# Mutating a minibinder, step by step

The target is the Phage-Barnase-EndoU-ColicinE5/D-RelE like nuclease 3 domain-containing protein from Coriobacteriia.

Target sequence: MNRSYACDMAERYPESDVLVGAAESVWNGSDARINISIDVSSKLVNHMSDYLPEALLSVFITDSDIRHIKRKHGSDEEERGQITIVPDDFSCIPRVLNEFDSCEHTDTDKLGNKKFLLKKNIGGTVYLVTVQRGKRKLEIKTMWKENRSGASC

Starting binder sequence: MTEEEDARRKPSVDIIARRGIDPKTGKPILKLELHIDKRDENGKFRAQEEFLVIKDLSLTKPIPIQIIKDL

The two are predicted to dock like this:
């Protein structure tokens, strides 16, 4: 139990339990194919109306995305002022998606899929990168956290 | 091996999480629809199983996520 590293979001966003459970499965070595789709708030839907041809319907994350996060951010982040990502950190995802401080269009790939960086300060900063999929969806591609204690020098 | 071919050789689950209101109690709930495709060791389709899990959002009990952890 490491609630001090993750947002206390399960009580507001019960989808967090599903996301943490899936991340735990991946961290424990599962190779199952997983696709999790969640509802999003009107804040994100309205923000995305400038970028999508139809109203945003859902955000999803796959096992491949979870494995990418584990590979890139699941070890040795603390020396660089970032927090090593553990399964409990996936509990932050619904809050970032629904309550972000900023959501910036950062890139568009050669196929026309737009990328967005979402940020939310939750005792430190949580970053989510999402990519447009089709007319109405975003896929979560990566996540990392920065340690607020880097400012406590 | 392509990513699609690899996915067809492994068990898969699609999870759809939706918020709603229980029509009988008026309380907020979370509905989890799980669609599980079971496959044999060669990736051949064996079965599709569907589960509906409903969480009463007025209660603090955790969602029974063991099926997700056991993937």
């Amino acid at each position: 139990m490491n609630r001090s590293y993750a947002c206390d979001m399960a009580e507001r966003y019960p989808e967090s339990d599903v996301l943490v459970g899936a991340a735990e499965s991946v961290w424990n070595g599962s190779d199952a194919r997983i696709n999790i789709s969640i509802d999003v708030s009107s804040k994100l839907v309205n923000h995305m109306s400038d970028y999508l041809p139809e109203a945003l319907l859902s955000v999803f994350i796959t096992d491949s995305d979870i494995r990418h996060i584990k590979r890139k951010h699941g070890s040795d982040e603390e020396e660089r002022g970032q927090i090593t990502i553990v399964p409990d950190d996936f509990s932050c995802i619904p809050r970032v998606l629904n309550e972000f401080d900023s959501c910036e269009h950062t890139d568009t790939d050669k196929l026309g899929n737009k990328k967005f960086l979402l940020k939310k300060n939750i005792g430190g900063t949580v970053y989510l990168v999402t990519v447009q999929r089709g007319k109405r969806k975003l896929e979560i591609k990566t996540m990392w956290k920065e340690n607020r204690s880097g400012a406590s020098c | 091996m392509t990513e699609e071919e690899d996915a067809r050789r492994k068990p898969s689950v699609d999870i759809i999480a939706r918020r709603g209101i229980d029509p009988k109690t008026g309380k907020p709930i979370l509905k989890l629809e799980l669609h599980i495709d079971k496959r044999d060791e060669n990736g051949k389709f064996r079965a599709q199983e569907e589960f509906l899990v409903i969480k009463d959002l007025s209660l603090t009990k955790p969602i029974p996520i063991q099926i997700i952890k056991d993937l």

All structures and binding effects here are computed predictions, not measurements.

## Step 1: Glu3→Phe/Ala7→Thr

Before Glu3→Phe/Ala7→Thr goes on the order sheet, does it hurt binding? No, it is predicted to be essentially neutral. Both positions lie in the binder's first helix. Neither Glu3 nor Phe3 holds a target contact, and Thr7 gives up only a glancing touch on target Arg33, so little seems at stake. The starting design remains the running best.

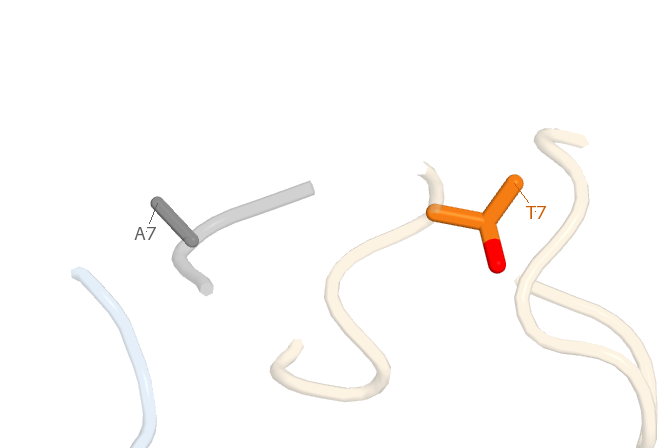
Ala7→Thr, with the old side chain gray and the new one orange; target residues, blue in close-ups, are too distant to appear. Only one of the repeated predictions is pictured each time, with dashes for its possible hydrogen bonds; only those that persist from model to model count as bonds in the text.

## Step 2: Lys31→Glu

True or false: with Lys31→Glu, the binder falls behind the running best? True, predicted binding drops sharply. Lys31, in the binder's second strand, has no lasting target contact, yet the variant cannot be placed reliably. The contacts do not explain this, though reversing a charge might disturb the binder's fold. Lys31 stays.

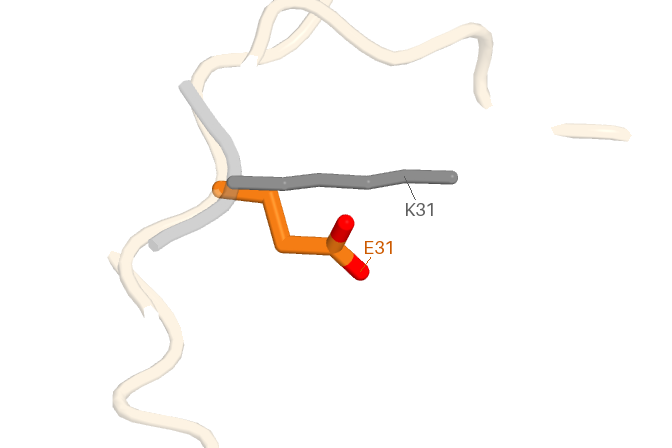
Lys31→Glu overlaid on the earlier pose, with no target residue nearby.

## Step 3: Leu30→Pro

Should Leu30→Pro count as a gain-of-binding mutation? No, modelled binding is about the same. Leu30, in the second strand, rests against target Pro14 and Glu15, while the smaller proline reaches only Pro14. New contacts from binder Ala17 to target Glu15 and binder Ile54 to target Pro14 may compensate. The mutation is not kept.

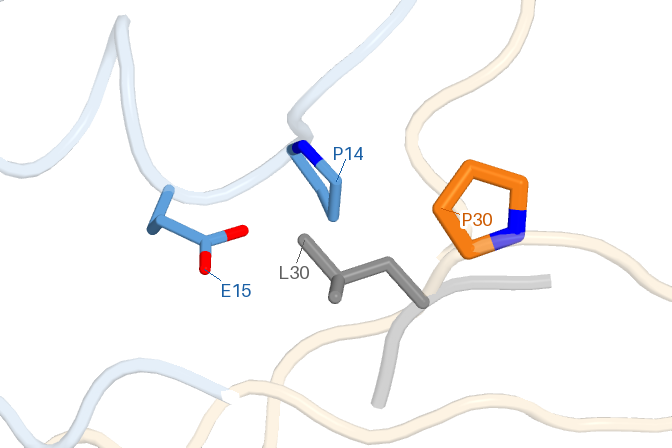
Leu30→Pro beside target Pro14 and Glu15.

## Step 4: Asp14→Glu/Ile15→Glu

Frankly, is Asp14→Glu/Ile15→Glu bad news for binding? Yes, predicted binding suffers badly. In the binder's first strand, Asp14 only grazes target Asn35, but Ile15 packs against target Val18 and Ile36 and makes backbone hydrogen bonds with Asn35 and Ser37. The variant has no dependable bound arrangement. Putting a charge against that nonpolar patch is a likely cause, although the mutations are not tested separately. Both are dropped.

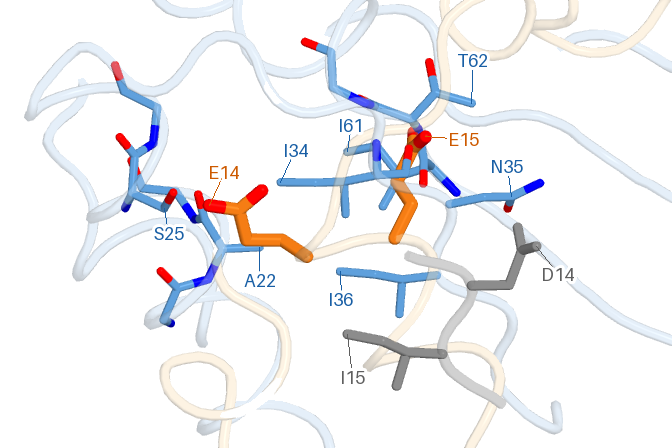
Asp14→Glu/Ile15→Glu overlaid on the earlier pose, near target residues including Ile34, Asn35 and Ile36.

## Step 5: Asp6→Tyr/Lys10→Leu/Ser12→Arg

What does Asp6→Tyr/Lys10→Leu/Ser12→Arg do to binding? It enhances predicted binding. In the first helix, Tyr6 forms a hydrogen bond to target Asp31 that Asp6 lacked. Loop residue Leu10 lies against Asp31, as lysine did. In the first strand, Arg12 keeps serine's contact with target Arg33, despite bringing like charges together. No single mutation can be credited from this step, and all three enter the running best.

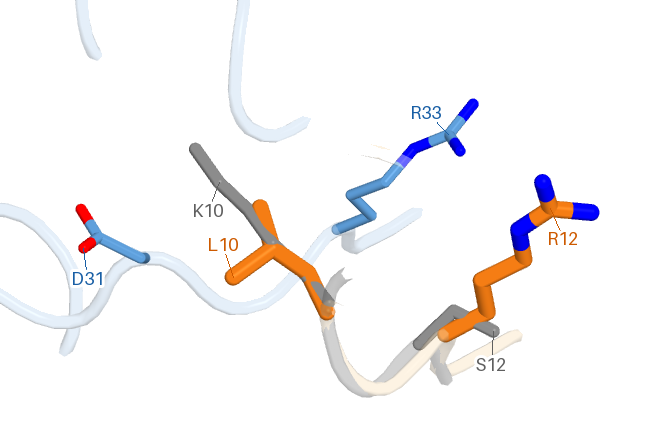
Lys10→Leu/Ser12→Arg with target Asp31 and Arg33.

## Step 6: Arg12→Ser

Before we order Arg12→Ser, does it hurt binding? Yes, computed binding falls. Serine still touches target Arg33 and removes the close pairing of positive charges, which might look helpful. In this background, though, arginine's larger packing surface may outweigh the repulsion. The running best is unchanged.

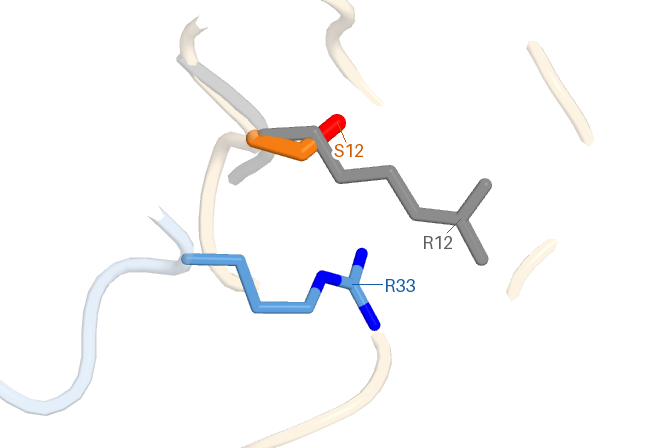
Arg12→Ser next to target Arg33.

## Step 7: Ile63→Val

True or false: Ile63→Val binds less well than the running best? True, according to the prediction. Ile63, in the binder's second helix, leans on target Pro14. Valine keeps that contact and adds packing and a backbone hydrogen bond to target Asp17, so the contacts alone do not account for the loss. Ile63 stays.

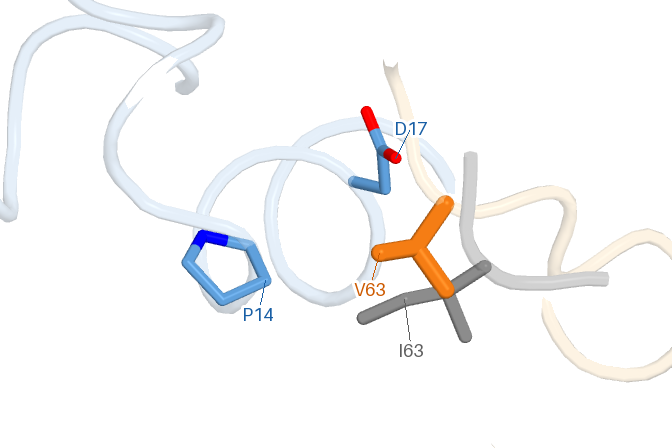
Ile63→Val with target Pro14 and Asp17.

## Step 8: Arg19→Glu/Lys69→Pro/Leu71→Asp

Is Arg19→Glu/Lys69→Pro/Leu71→Asp a gain-of-binding variant? No, it is predicted to lose heavily. Arg19, in the first strand, touches target Pro14, forms a salt bridge with Glu15 and makes a backbone hydrogen bond to Asp39. Binder Lys69 only skims the target, while the terminal Leu71 engages target Ser30 and Ile34. No convincing complex emerges for the variant. Charge repulsion, a proline in the second helix and lost nonpolar packing could each contribute. None is kept.

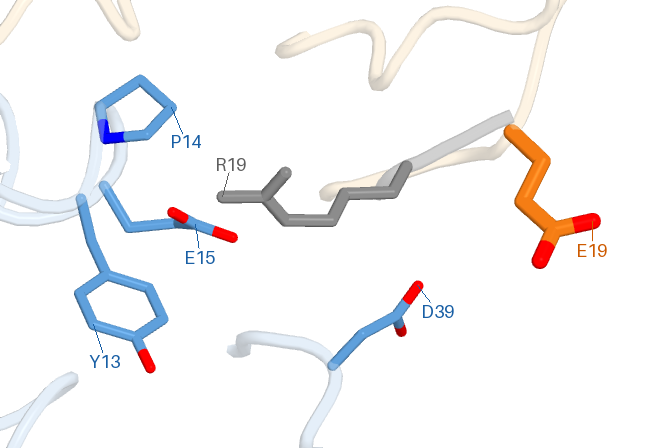
Arg19→Glu overlaid on the earlier pose, with target Tyr13, Pro14, Glu15 and Asp39.

## Step 9: Arg19→Ile/Pro62→Gly/Ile68→Phe

Honestly, is Arg19→Ile/Pro62→Gly/Ile68→Phe bad news? Yes, modelled binding is far weaker, and the binder's placement becomes uncertain. Isoleucine cannot reproduce Arg19's salt bridge to target Glu15. In the second helix, Pro62 only brushes target Asp17, whereas Ile68 fits against target Val18, Gly21 and Ala22, where a phenyl ring may be too bulky. The blame cannot be divided, and all three are discarded.

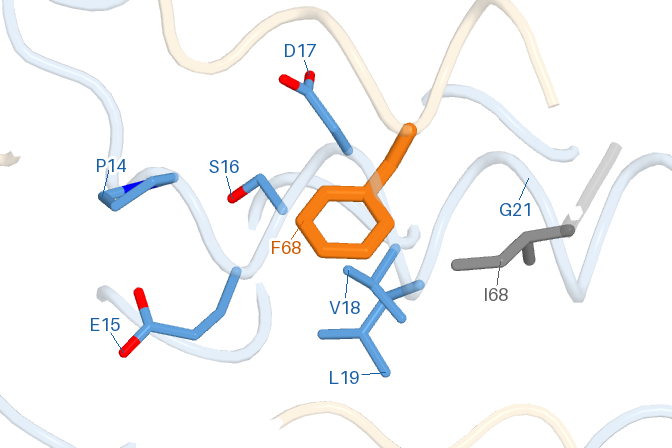
Ile68→Phe overlaid on the earlier pose, near target residues including Asp17, Val18 and Gly21.

## Step 10: Arg12→Ser/Ala47→Pro

How does Arg12→Ser/Ala47→Pro affect binding? It greatly enhances predicted binding, and both mutations are carried forward. Ser12 retains the contact with target Arg33, while loop position 47 has no stable target contact before or after. Elsewhere, binder Arg19 gains packing with target Glu15, and binder Lys61 with target Asp17 and Val20. Binder Ala17, Ile65 and Ile68 lose contacts with target Asp39, Asp17 and Val18, respectively.

Since Arg12→Ser alone is harmful in the same background, the gain points to Pro47, at least alongside Ser12. Proline restricts the backbone and may steady the loop in a useful shape.

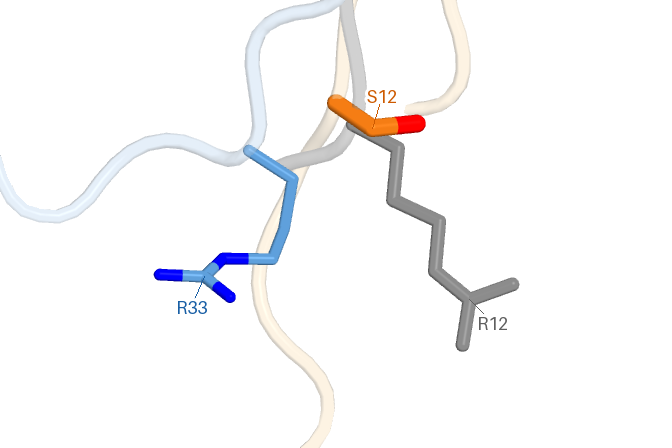
Arg12→Ser beside target Arg33.

## Step 11: Ala17→Arg/Arg19→His/Ile65→Gly

Before ordering Ala17→Arg/Arg19→His/Ile65→Gly, should we expect it to hurt? Yes, predicted binding suffers severely, with no trustworthy docked position. In the running best, Ala17 pairs backbones with target Ser37, Arg19 engages target Tyr13 through Glu15, and Ile65 covers target Gly21. Arginine may crowd the paired strands, histidine is shorter and mostly uncharged, and glycine may loosen the second helix. The set is rejected.

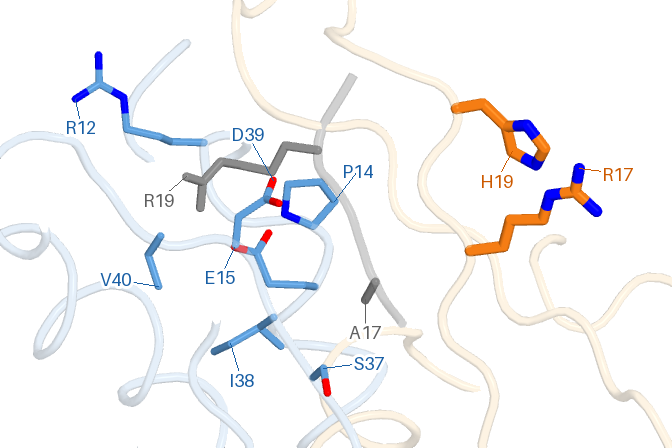
Ala17→Arg/Arg19→His overlaid on the earlier pose, near target residues including Glu15, Ser37 and Asp39.

## Step 12: Ile15→Lys/Ala17→Leu

True or false: Ile15→Lys/Ala17→Leu weakens binding? True, and by a wide margin in the prediction. Both original residues hydrogen-bond to the target strand's backbone, and the variant finds no reliable fit. Lysine probably suits target Val18 and Ile36 poorly, although the added bulk of Leu17 could also matter. Neither is kept.

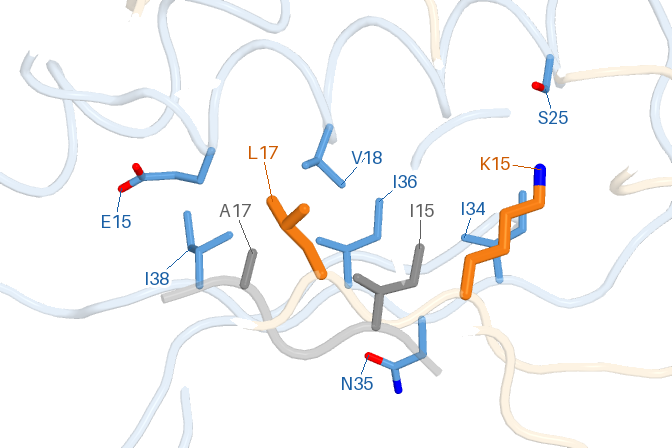
Ile15→Lys/Ala17→Leu overlaid on the earlier pose, near target residues including Val18, Ile36 and Ile38.

## Step 13: Pro64→Ile

Should Pro64→Ile be considered a gain-of-binding mutation? Yes, it gains predicted binding. Pro64, in the second helix, touches target Val18, and isoleucine extends that contact to Gly21. Binder Pro28, Thr60 and Ile65 also pick up contacts with target Glu11, Val18 and Glu24, respectively. A larger nonpolar side chain plausibly fills the space over the target's glycine. Ile64 joins the running best.

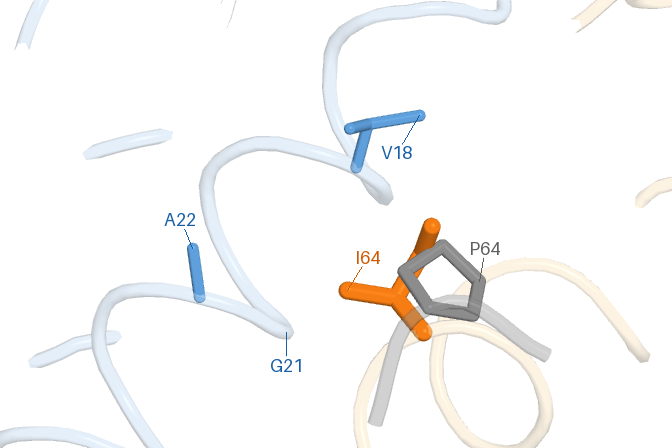
Pro64→Ile with target Val18, Gly21 and Ala22.

## Step 14: Ile15→Thr

Plainly put, is Ile15→Thr bad news? Yes, computed binding falls steeply, leaving no well-defined complex. Threonine branches like isoleucine but is smaller and polar. This lone mutation suggests that the first strand needs nonpolar packing against target Val18 and Ile36 as well as backbone pairing. Ile15 stays.

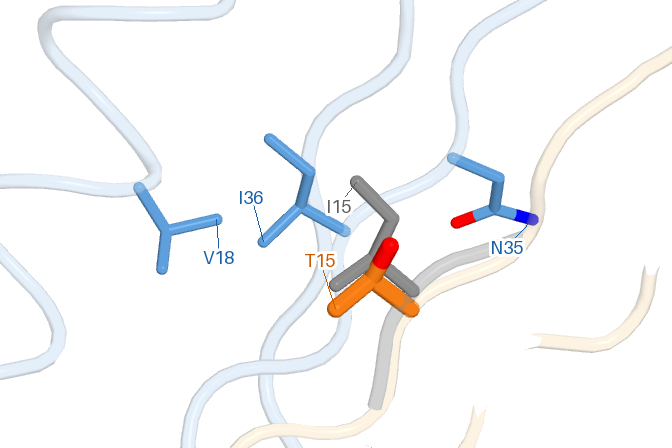
Ile15→Thr with target Val18, Asn35 and Ile36.

## Step 15: Leu10→Met/Arg19→Pro/Lys61→Leu

What happens to binding with Leu10→Met/Arg19→Pro/Lys61→Leu? It is predicted to be strongly impaired, and the new contacts cannot be assigned with confidence. Leu10 originally rests on target Asp31 and Arg33. Proline at 19 may distort the first strand and cannot form the salt bridge to target Glu15, while leucine cannot replace Lys61's salt bridge to target Glu24. Any of these changes could matter, and none is retained.

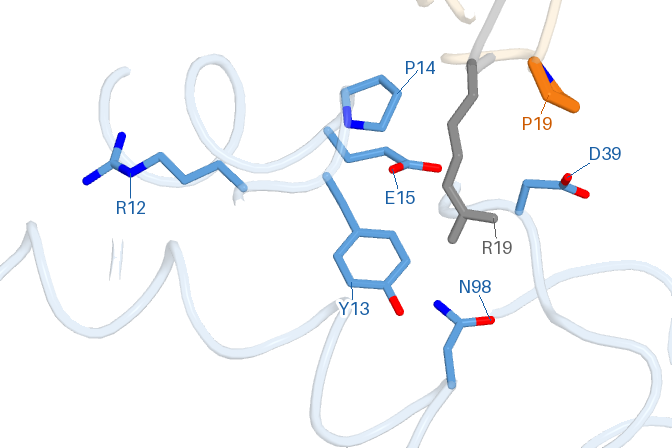
Arg19→Pro among target residues including Tyr13, Pro14, Glu15 and Asn98.

## Step 16: Asp14→Leu/Ile16→Asn/Arg19→Lys

Before Asp14→Leu/Ile16→Asn/Arg19→Lys is ordered, does it hurt binding? No, the prediction is essentially neutral. Along the first strand, Leu14 makes fuller contact with target Asn35, and position 16 still only grazes target Ser37. Lys19 keeps packing against target Pro14 and Glu15 but loses the salt bridge and the contacts with Tyr13 and Asn98. Retaining a long, positive side chain may suffice, or Leu14 may compensate. The running best stands.

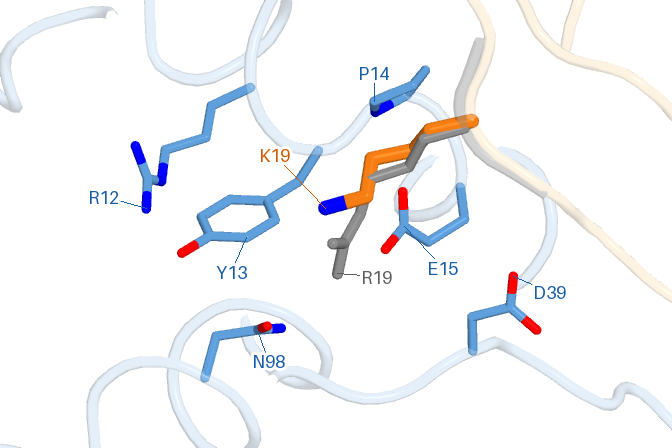
Arg19→Lys among target residues including Tyr13, Pro14, Glu15 and Asn98.

## Step 17: Leu30→Tyr

True or false: with Leu30→Tyr, binding falls short of the running best? True, it is modelled as much weaker. Tyrosine keeps leucine's contacts with target Pro14 and Glu15 and adds a hydrogen bond to Glu15's backbone. However, binder Arg19 loses its packing with target Tyr13 and Glu15 and its hydrogen bond to Asn98. Since the smaller proline is tolerated in step 3, crowding by the ring is a reasonable inference. Leu30 stays.

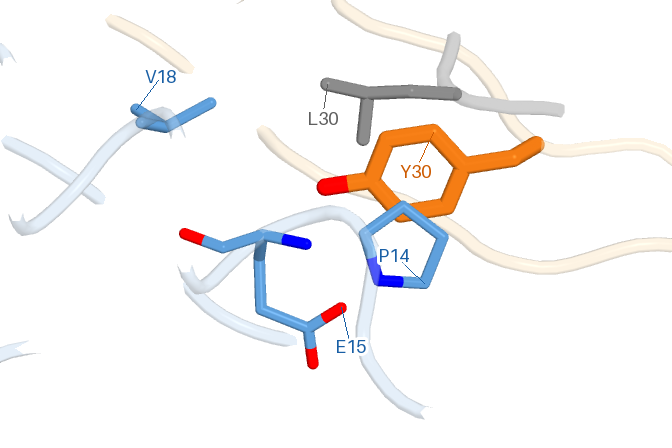
Leu30→Tyr with target Pro14, Glu15 and Val18.

## Step 18: Arg18→Gln

Does Arg18→Gln qualify as a gain-of-binding mutation? No, expected binding hardly changes. Arg18, in the first strand, lies against target Asp39 without a salt bridge, and glutamine scarcely reaches it. That contact appears to contribute little. The mutation is not adopted.

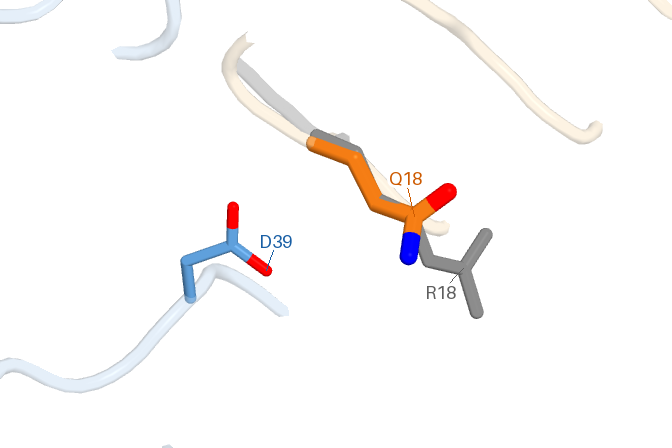
Arg18→Gln beside target Asp39.

## Step 19: Asp14→Gly/Leu71→Val

Candidly, is Asp14→Gly/Leu71→Val bad news? Yes, predicted binding suffers greatly, and no clear binding mode remains. Binder Asp14 and Leu71 only brush target Asn35 and Ala32, respectively, so direct contacts explain little. Glycine may make the first strand too flexible, but a role for Val71 cannot be excluded. Both are dropped.

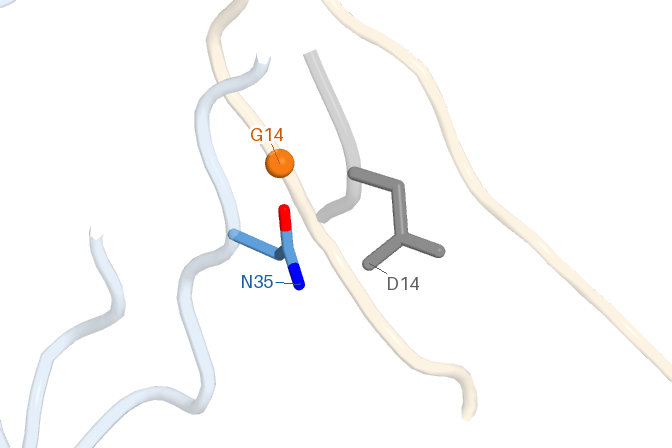
Asp14→Gly overlaid on the earlier pose, beside target Asn35.

## The resulting design

The best design overall carries Asp6→Tyr/Lys10→Leu/Ala47→Pro/Pro64→Ile, with position 12 back to serine. It is predicted to bind far better than the start, through a confidently modelled interface.

Final binder sequence: MTEEEYARRLPSVDIIARRGIDPKTGKPILKLELHIDKRDENGKFRPQEEFLVIKDLSLTKPIIIQIIKDL

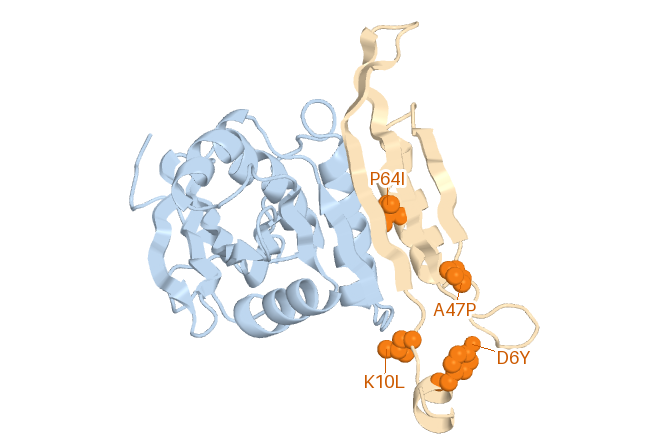
The final complex, with the target pale blue, the binder pale orange and side chains that differ from the start as orange spheres.

## What this target wants from a binder

The predictions favor a binder strand whose backbone, at Val13, Ile15 and Ala17, pairs with target Arg33, Asn35 and Ser37. The clearest side-chain preference is for nonpolar Ile15 against target Val18 and Ile36. Near target Pro14 and Glu15, the favored designs have a long, positive residue at binder position 19, though it is never mutated alone, and a modestly sized nonpolar residue at 30.

They also favor a binder helix that lays Ile64, Ile65 and Ile68 across target Val18, Gly21 and Ala22, with binder Lys61 pairing with target Glu24. Proline at binder position 47 appears to help without steady target contact, while the charge at 18 seems dispensable.

The predictions argue against a polar residue at binder position 15, tyrosine at 30, glutamate at 31 and valine at 63. With less certainty, because those mutations come in groups, they also discourage new glycines or prolines in the first strand and second helix.